Interviewer: The target is an HNH endonuclease from Mycobacteriaceae, possibly just one domain of it.

Target sequence: MNTVLYLSASGATYETDAYTPADITRLVRGHGLHSLSSSDLQFDFWFSPVLTGCQRRVNHVATELLLATTGFTPKDVPMLRGAVVVATHDGDGDLDGLSWQQLDALVARHRAVSKRDRKALRRRIARDARRHPVMDPAITPQAGRPHAPA

Starting minibinder, 92 residues: MKEEIAKIIMEAAEKAAEYLSDELKEYLLKKVEQNLKRFLASGSDAMADIKEVVKLYAAQFAIILSNSGNPEEMKKIVKEAMEEIKKLLEEQ

Folding the sequences together gives this model.
Amino acid sequence: MNTVLYLSASGATYETDAYTPADITRLVRGHGLHSLSSSDLQFDFWFSPVLTGCQRRVNHVATELLLATTGFTPKDVPMLRGAVVVATHDGDGDLDGLSWQQLDALVARHRAVSKRDRKALRRRIARDARRHPVMDPAITPQAGRPHAPA
Amino acid sequence: MKEEIAKIIMEAAEKAAEYLSDELKEYLLKKVEQNLKRFLASGSDAMADIKEVVKLYAAQFAIILSNSGNPEEMKKIVKEAMEEIKKLLEEQ
Repeated sequence: MNTVLYLSASGATYETDAYTPADITRLVRGHGLHSLSSSDLQFDFWFSPVLTGCQRRVNHVATELLLATTGFTPKDVPMLRGAVVVATHDGDGDLDGLSWQQLDALVARHRAVSKRDRKALRRRIARDARRHPVMDPAITPQAGRPHAPA
Repeated sequence: MKEEIAKIIMEAAEKAAEYLSDELKEYLLKKVEQNLKRFLASGSDAMADIKEVVKLYAAQFAIILSNSGNPEEMKKIVKEAMEEIKKLLEEQ
């Protein structure tokens, strides 16, 4: 059993198993895979750096967790997009599952984010969505937007 | 072009890691190397995607600055790498 935390862009959160980066690729989808480590290097945030269409939706919960585990401000934290997997690594730097204590620490860190910081981040995400409604570098503008008016 | 960008990023990581403890240095360099392998293997060569990935490397260095023995020199190293990458991207 190798427990990782799955965070959907819609805000769903649940534990699942992942043993290799290939398993994470199947969970986050998109084109390619990237990870960022928290400031204490205890947590690794896995996501696809290249997403298409509505997959580029900002993952608010994952971005709040990144804010909570780094020294960024709400203004500066990188906005994570799409599905995000949180894991850790072993002494060799290879993908590892989260312990019970690490899961508790993530919850505690997330709860410690102030209401002011959450509000500031939420406003920033909303502004980004208005400035960049769809950034799709892999797909040309066309009728591939299923909810566009006919 | 992605190979040239990866080389610039890896060289910057090696220089910046000199200002970290041996433990952090070893981990950071492995992480950067693994992320660069994935970047090179990815199917997208679109300029906007490449620029986004480059920003993620700058973000990782910014995350660990508080662990640096000389954060101002680390910032300088990263800034010079990003300027070098910017020149490459402008040639396209």

Where do they meet?

Designer: The binder's second and third helices lie across several target strands and their neighbouring loops. All structures and binding changes here come from computation, not measurement.

Interviewer: What does the binder mutation Leu56Gln do?

Designer: Leu56, in helix 3, rests against target His34, Phe47 and Pro49. Glutamine brings a large predicted loss, with no reliable bound arrangement. A polar amide probably suits this largely nonpolar patch poorly.

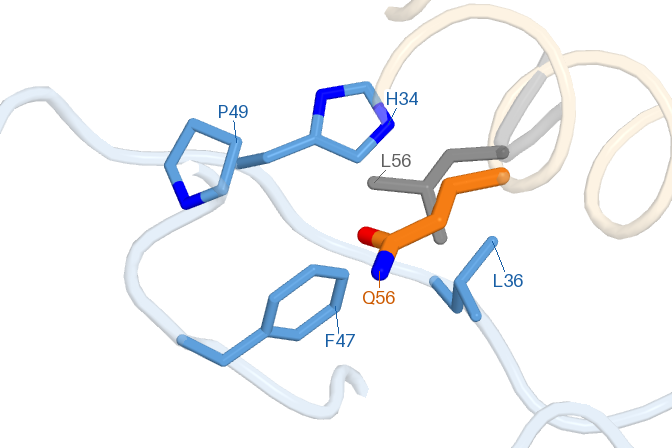
Leu56Gln, with the old side chain gray, the new one orange, and target His34, Leu36, Phe47 and Pro49 blue. The close-ups each come from a single predicted structure, whose polar contacts are dashed; the description keeps to bonds found in a majority of the models.

Interviewer: And Ile63Lys?

Designer: Further along helix 3, Ile63 touches target Ser39, Thr70 and Phe72, and its backbone hydrogen-bonds to that serine. The mutant scores far below the parent and cannot be placed confidently. Burying a charge there is probably costly.

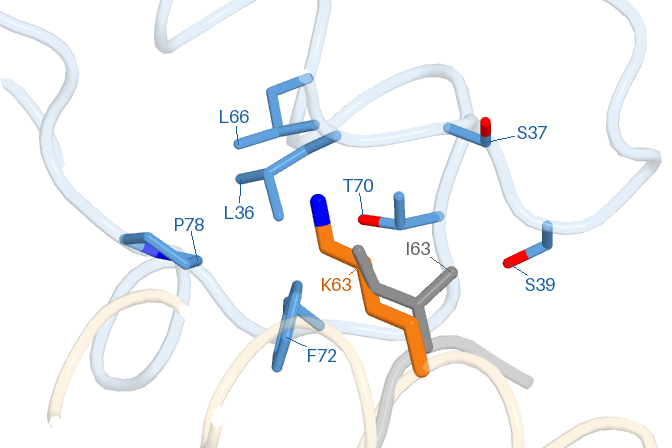
Ile63Lys, overlaid on the parent's pose, near target Ser39, Thr70 and Phe72.

Interviewer: What about Ala48Tyr together with Leu56Gln?

Designer: Ala48, in helix 3, has no steady contact, while Leu56 covers the patch around target Phe47. The pair is predicted to impair binding greatly, again leaving the pose uncertain. Leu56Gln alone could account for that.

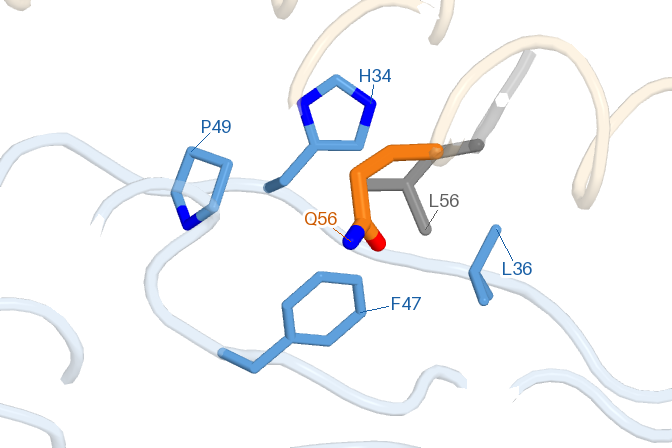
Leu56Gln beside target His34, Leu36, Phe47 and Pro49.

Interviewer: How about Arg38Phe with Val53Thr?

Designer: Arg38, in helix 2, lies against target Leu33 and Trp46, and Val53, in helix 3, against target Pro49. The modelled interaction gets much stronger, making this the new parent. Phe38 keeps arginine's partners and adds target Pro21, Thr53 only grazes Pro49, and binder Asn35 gains a hydrogen bond to target His34. An aromatic ring plausibly suits that greasy cluster, though neither mutation appears alone.

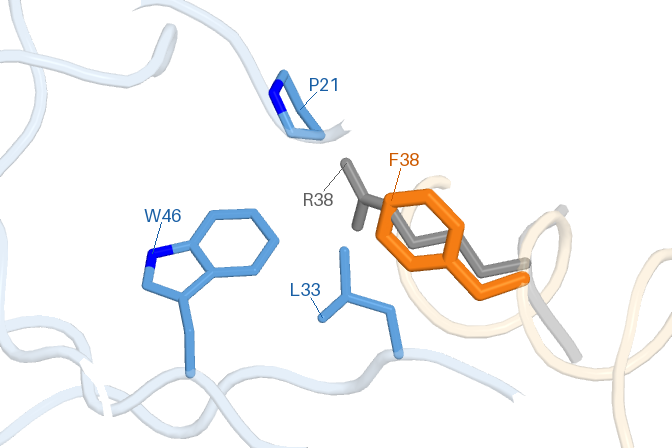
Arg38Phe beside target Pro21, Leu33 and Trp46.

Interviewer: What happens with Asn35Ser and Gln60Thr?

Designer: Asn35, in helix 2, hydrogen-bonds to target His34 and the Ser35 backbone. Gln60, in helix 3, lies over target Leu36 and Ser37, bonding to the latter's backbone. There is a large predicted loss. Both replacements merely brush the target, probably too short to bond to its strand.

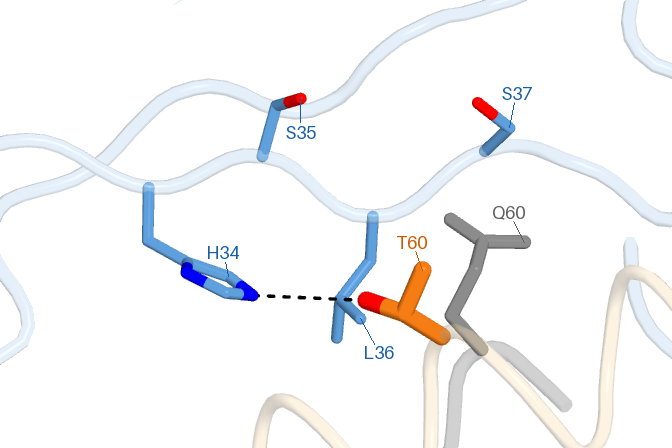
Gln60Thr beside target His34, Ser35, Leu36 and Ser37.

Interviewer: And Gln34Pro with Phe38Tyr?

Designer: Gln34, in helix 2, skims target Pro21, Ser35 and Trp46, beside the cluster holding Phe38. This mutant scores below the parent. Pro34 makes no lasting contact, and Tyr38 loses target Pro21. Proline may disturb the helix, or the hydroxyl may fit poorly.

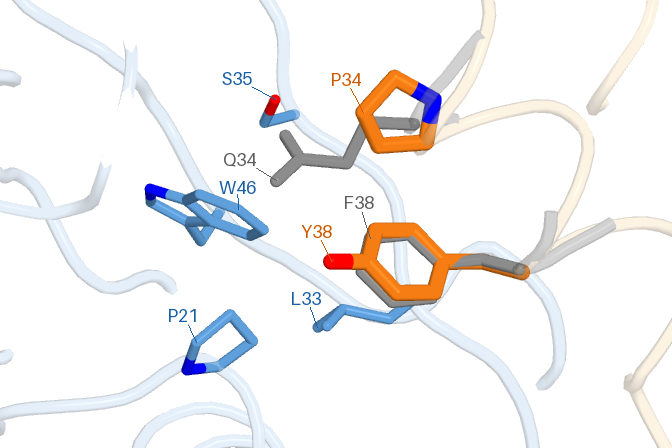
Phe38Tyr and Gln34Pro near target Pro21, Leu33, Ser35 and Trp46.

Interviewer: What about Phe38Ile and Leu56Ile?

Designer: Phe38 meets target Pro21, Leu33 and Trp46, and Leu56 meets target His34 and Phe47. The modelled interaction gets much weaker. Ile38 reaches only target Gly32 and Leu33, whereas Ile56 adds target Leu36 and Pro49. Losing the ring is a plausible cause, but isoleucine's branching could also strain either helix.

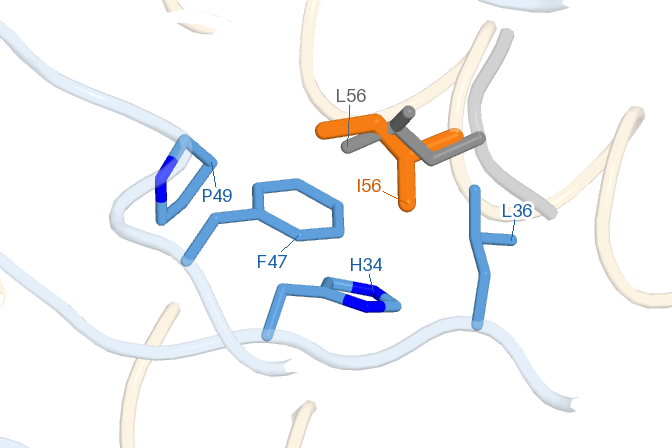
Leu56Ile beside target His34, Leu36, Phe47 and Pro49.

Interviewer: What does Tyr57Phe do?

Designer: Tyr57, in helix 3, leans on target His34. Removing its hydroxyl is predicted to improve binding, and this becomes the parent. Phe57 touches the same histidine, so the contacts don't explain the gain. Perhaps the hydroxyl is costly to bury.

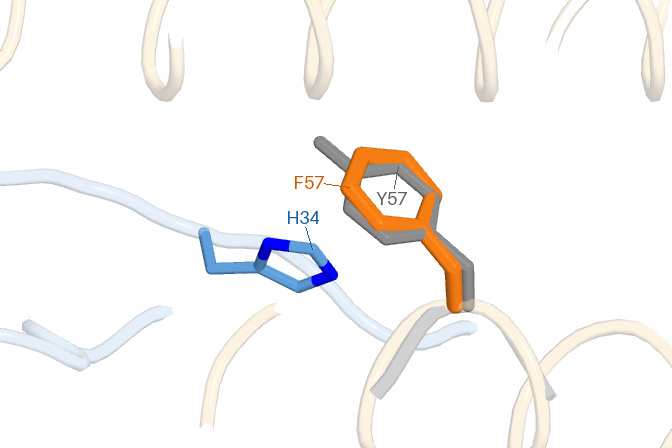
Tyr57Phe beside target His34.

Interviewer: And Tyr27Phe with Asp49Phe?

Designer: Tyr27, in helix 2, hydrogen-bonds to target Ser37, Asp44 and His89 and also touches Leu41 and Gly93. Asp49, in helix 3, contacts target Val50. The result is a predicted loss. Phe27 stays against target Ser37 and Leu41 without those bonds, Phe49 adds target Pro49, and binder Asn35 lets go of target His34. Either mutation could be responsible.

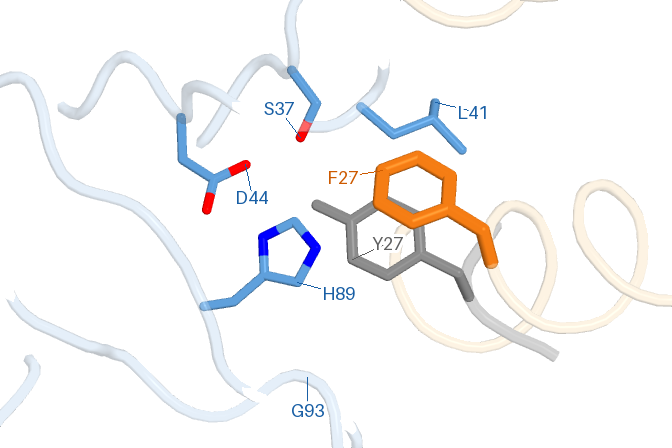
Tyr27Phe among target Ser37, Leu41, Asp44, His89 and Gly93.

Interviewer: How do Tyr27Gln and Gln34Leu fare?

Designer: Tyr27 has that same network, and Gln34 lightly touches target Pro21 and Trp46. Predicted binding is about unchanged, so the parent stays. Gln27 keeps target Leu41 and the bond to His89, while Leu34 settles against target Trp46. The new packing may offset the lost bonds.

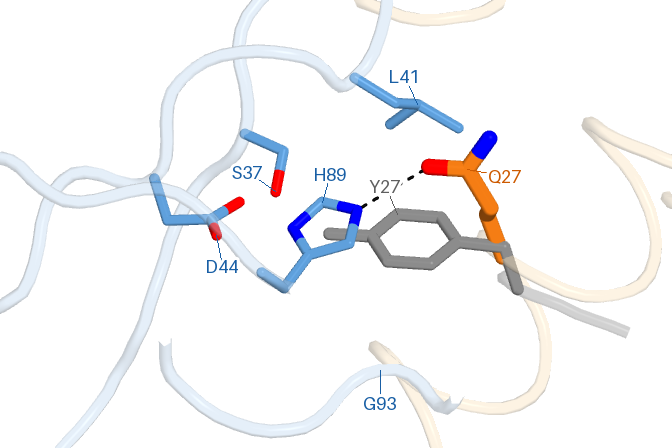
Tyr27Gln among target Ser37, Leu41, Asp44, His89 and Gly93.

Interviewer: What about Lys30Thr and Gln60Leu?

Designer: Lys30, in helix 2, bonds to the backbone of target Asp92 and forms a salt bridge with Asp94. Gln60 bonds to the backbone of target Ser37. The modelled interaction gets weaker. Thr30 has no steady partner, and Leu60 scarcely reaches target Leu36. The missing polar contacts probably matter, though their shares are unclear.

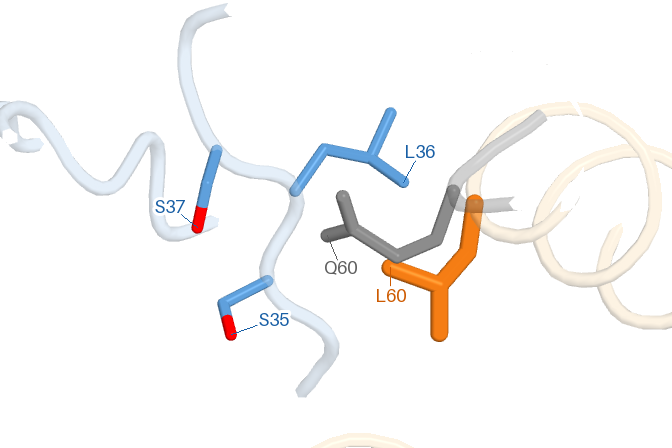
Gln60Leu beside target Ser35, Leu36 and Ser37.

Interviewer: And Ala48Glu?

Designer: Ala48 makes no stable contact with the target. The mutant scores about level with the parent, which is kept. Glutamate finds no partner either, presumably remaining in solvent.

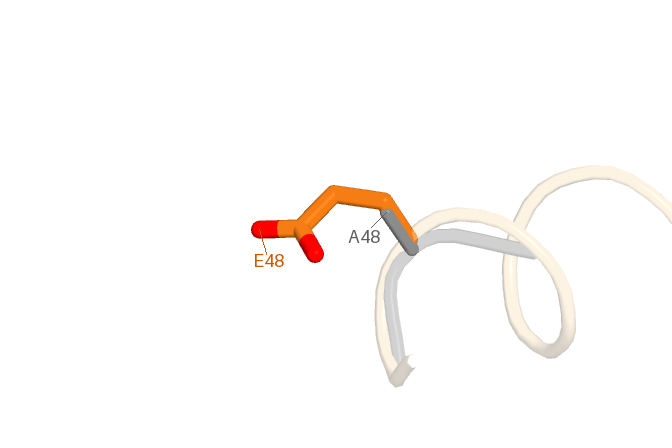
Ala48Glu, with no target residue close enough to draw.

Interviewer: What happens with Phe38Ala and Ile63His?

Designer: Phe38 sits against target Pro21, Leu33 and Trp46, and Ile63 against target Ser39, Thr70 and Phe72. Together the mutations are predicted to impair binding sharply. Ala38 retains only Leu33. His63 keeps its neighbours, but binder Gln60 loses its hydrogen bond and binder Ala62 leaves target Phe72. Lost packing at 38 and a more polar ring at 63 may both contribute.

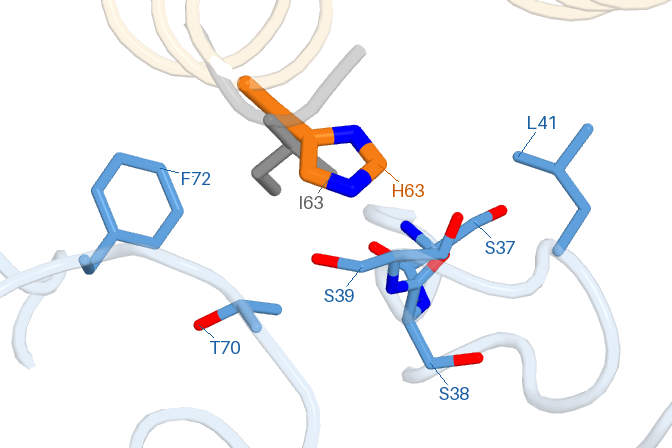
Ile63His near target Ser37, Ser39, Thr70 and Phe72.

Interviewer: How about Leu24Tyr with Tyr27Phe?

Designer: Both helix 2 residues touch target Leu41, and Tyr27 has its hydrogen bonds. There is a predicted gain, and both mutations carry forward. Tyr24 keeps Leu41 and bonds to the backbone of target Ser39, while Phe27 lies against target Ser37, Leu41 and His89. The backbone of binder Ile63 also bonds to Ser39. Since Tyr27Phe accompanies a loss when paired with Asp49Phe, its partner mutation seems to matter, but its own effect is unknown.

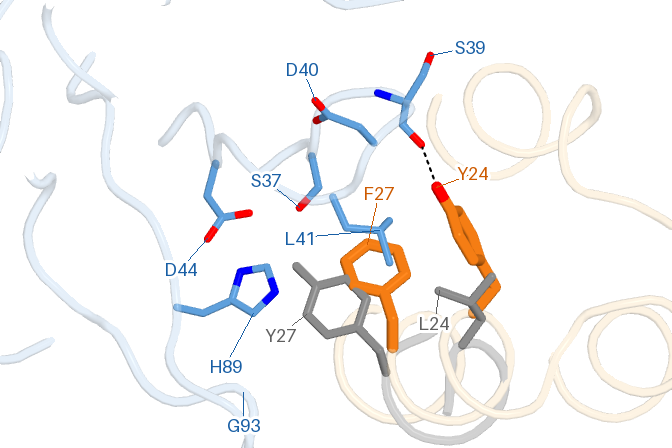
Tyr27Phe and Leu24Tyr near target Ser37, Ser39, Leu41, Asp44 and His89.

Interviewer: And Glu52Tyr with Gln60Tyr?

Designer: Glu52, in helix 3, just brushes target Pro49, and Gln60 holds target Leu36 and Ser37. The mutant scores below the parent. Tyr52 contacts target Pro49 and Arg81 and bonds to the Met79 backbone, but Tyr60 keeps only Leu36, and binder Tyr24 loses its hydrogen bond. Those losses probably outweigh the additions.

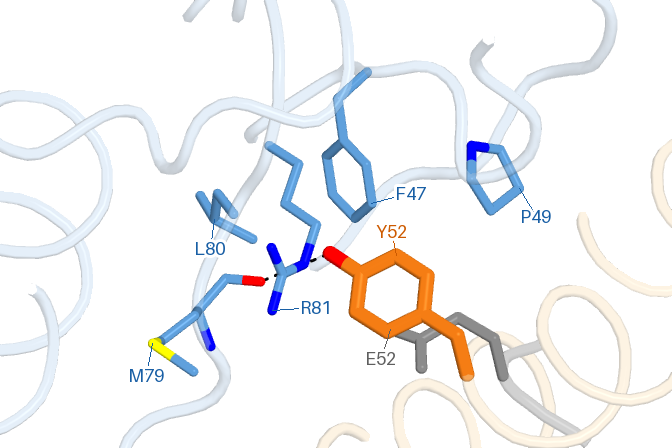
Glu52Tyr near target Pro49, Met79 and Arg81.

Interviewer: Which design comes out best overall?

Designer: The one carrying Leu24Tyr, Tyr27Phe, Arg38Phe, Val53Thr and Tyr57Phe. It scores far above the start, with a confidently predicted interface.

Its sequence: MKEEIAKIIMEAAEKAAEYLSDEYKEFLLKKVEQNLKFFLASGSDAMADIKETVKLFAAQFAIILSNSGNPEEMKKIVKEAMEEIKKLLEEQ

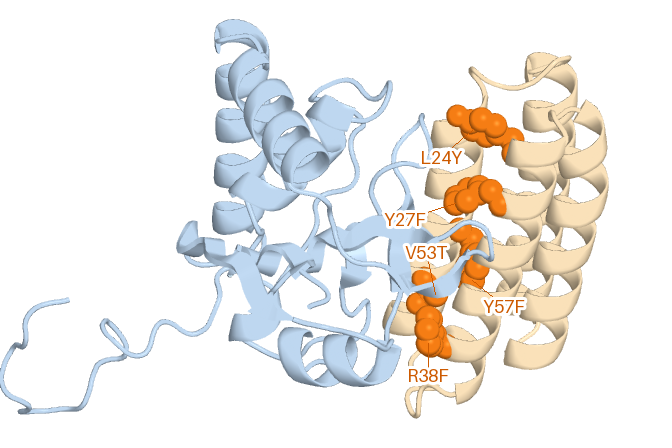
The final complex, with the target pale blue, the binder pale orange and side chains that differ from the start as orange spheres.

Interviewer: So what does this target want from a binder?

Designer: The predictions favor nonpolar side chains flanking a hydrogen-bonded centre. Binder Phe38 covers target Pro21, Leu33 and Trp46. Binder Leu56 meets target His34 and Phe47, with binder Phe57 also on that histidine, and binder Ile63 meets target Thr70 and Phe72. Around target Leu41, the binder's Tyr24 and Phe27 are favored as a pair.

In the centre, they favor keeping the amides of binder Asn35 and Gln60, which reach the target strand's backbone, although those positions only change alongside others. Binder Lys30 and Lys31 add polar contacts to target Asp92 and Asp44, respectively, and position 48 tolerates glutamate.

They argue most directly against glutamine at 56 and lysine at 63. Paired mutations also warn against shrinking Phe38 or replacing Gln60, even when new contacts appear elsewhere.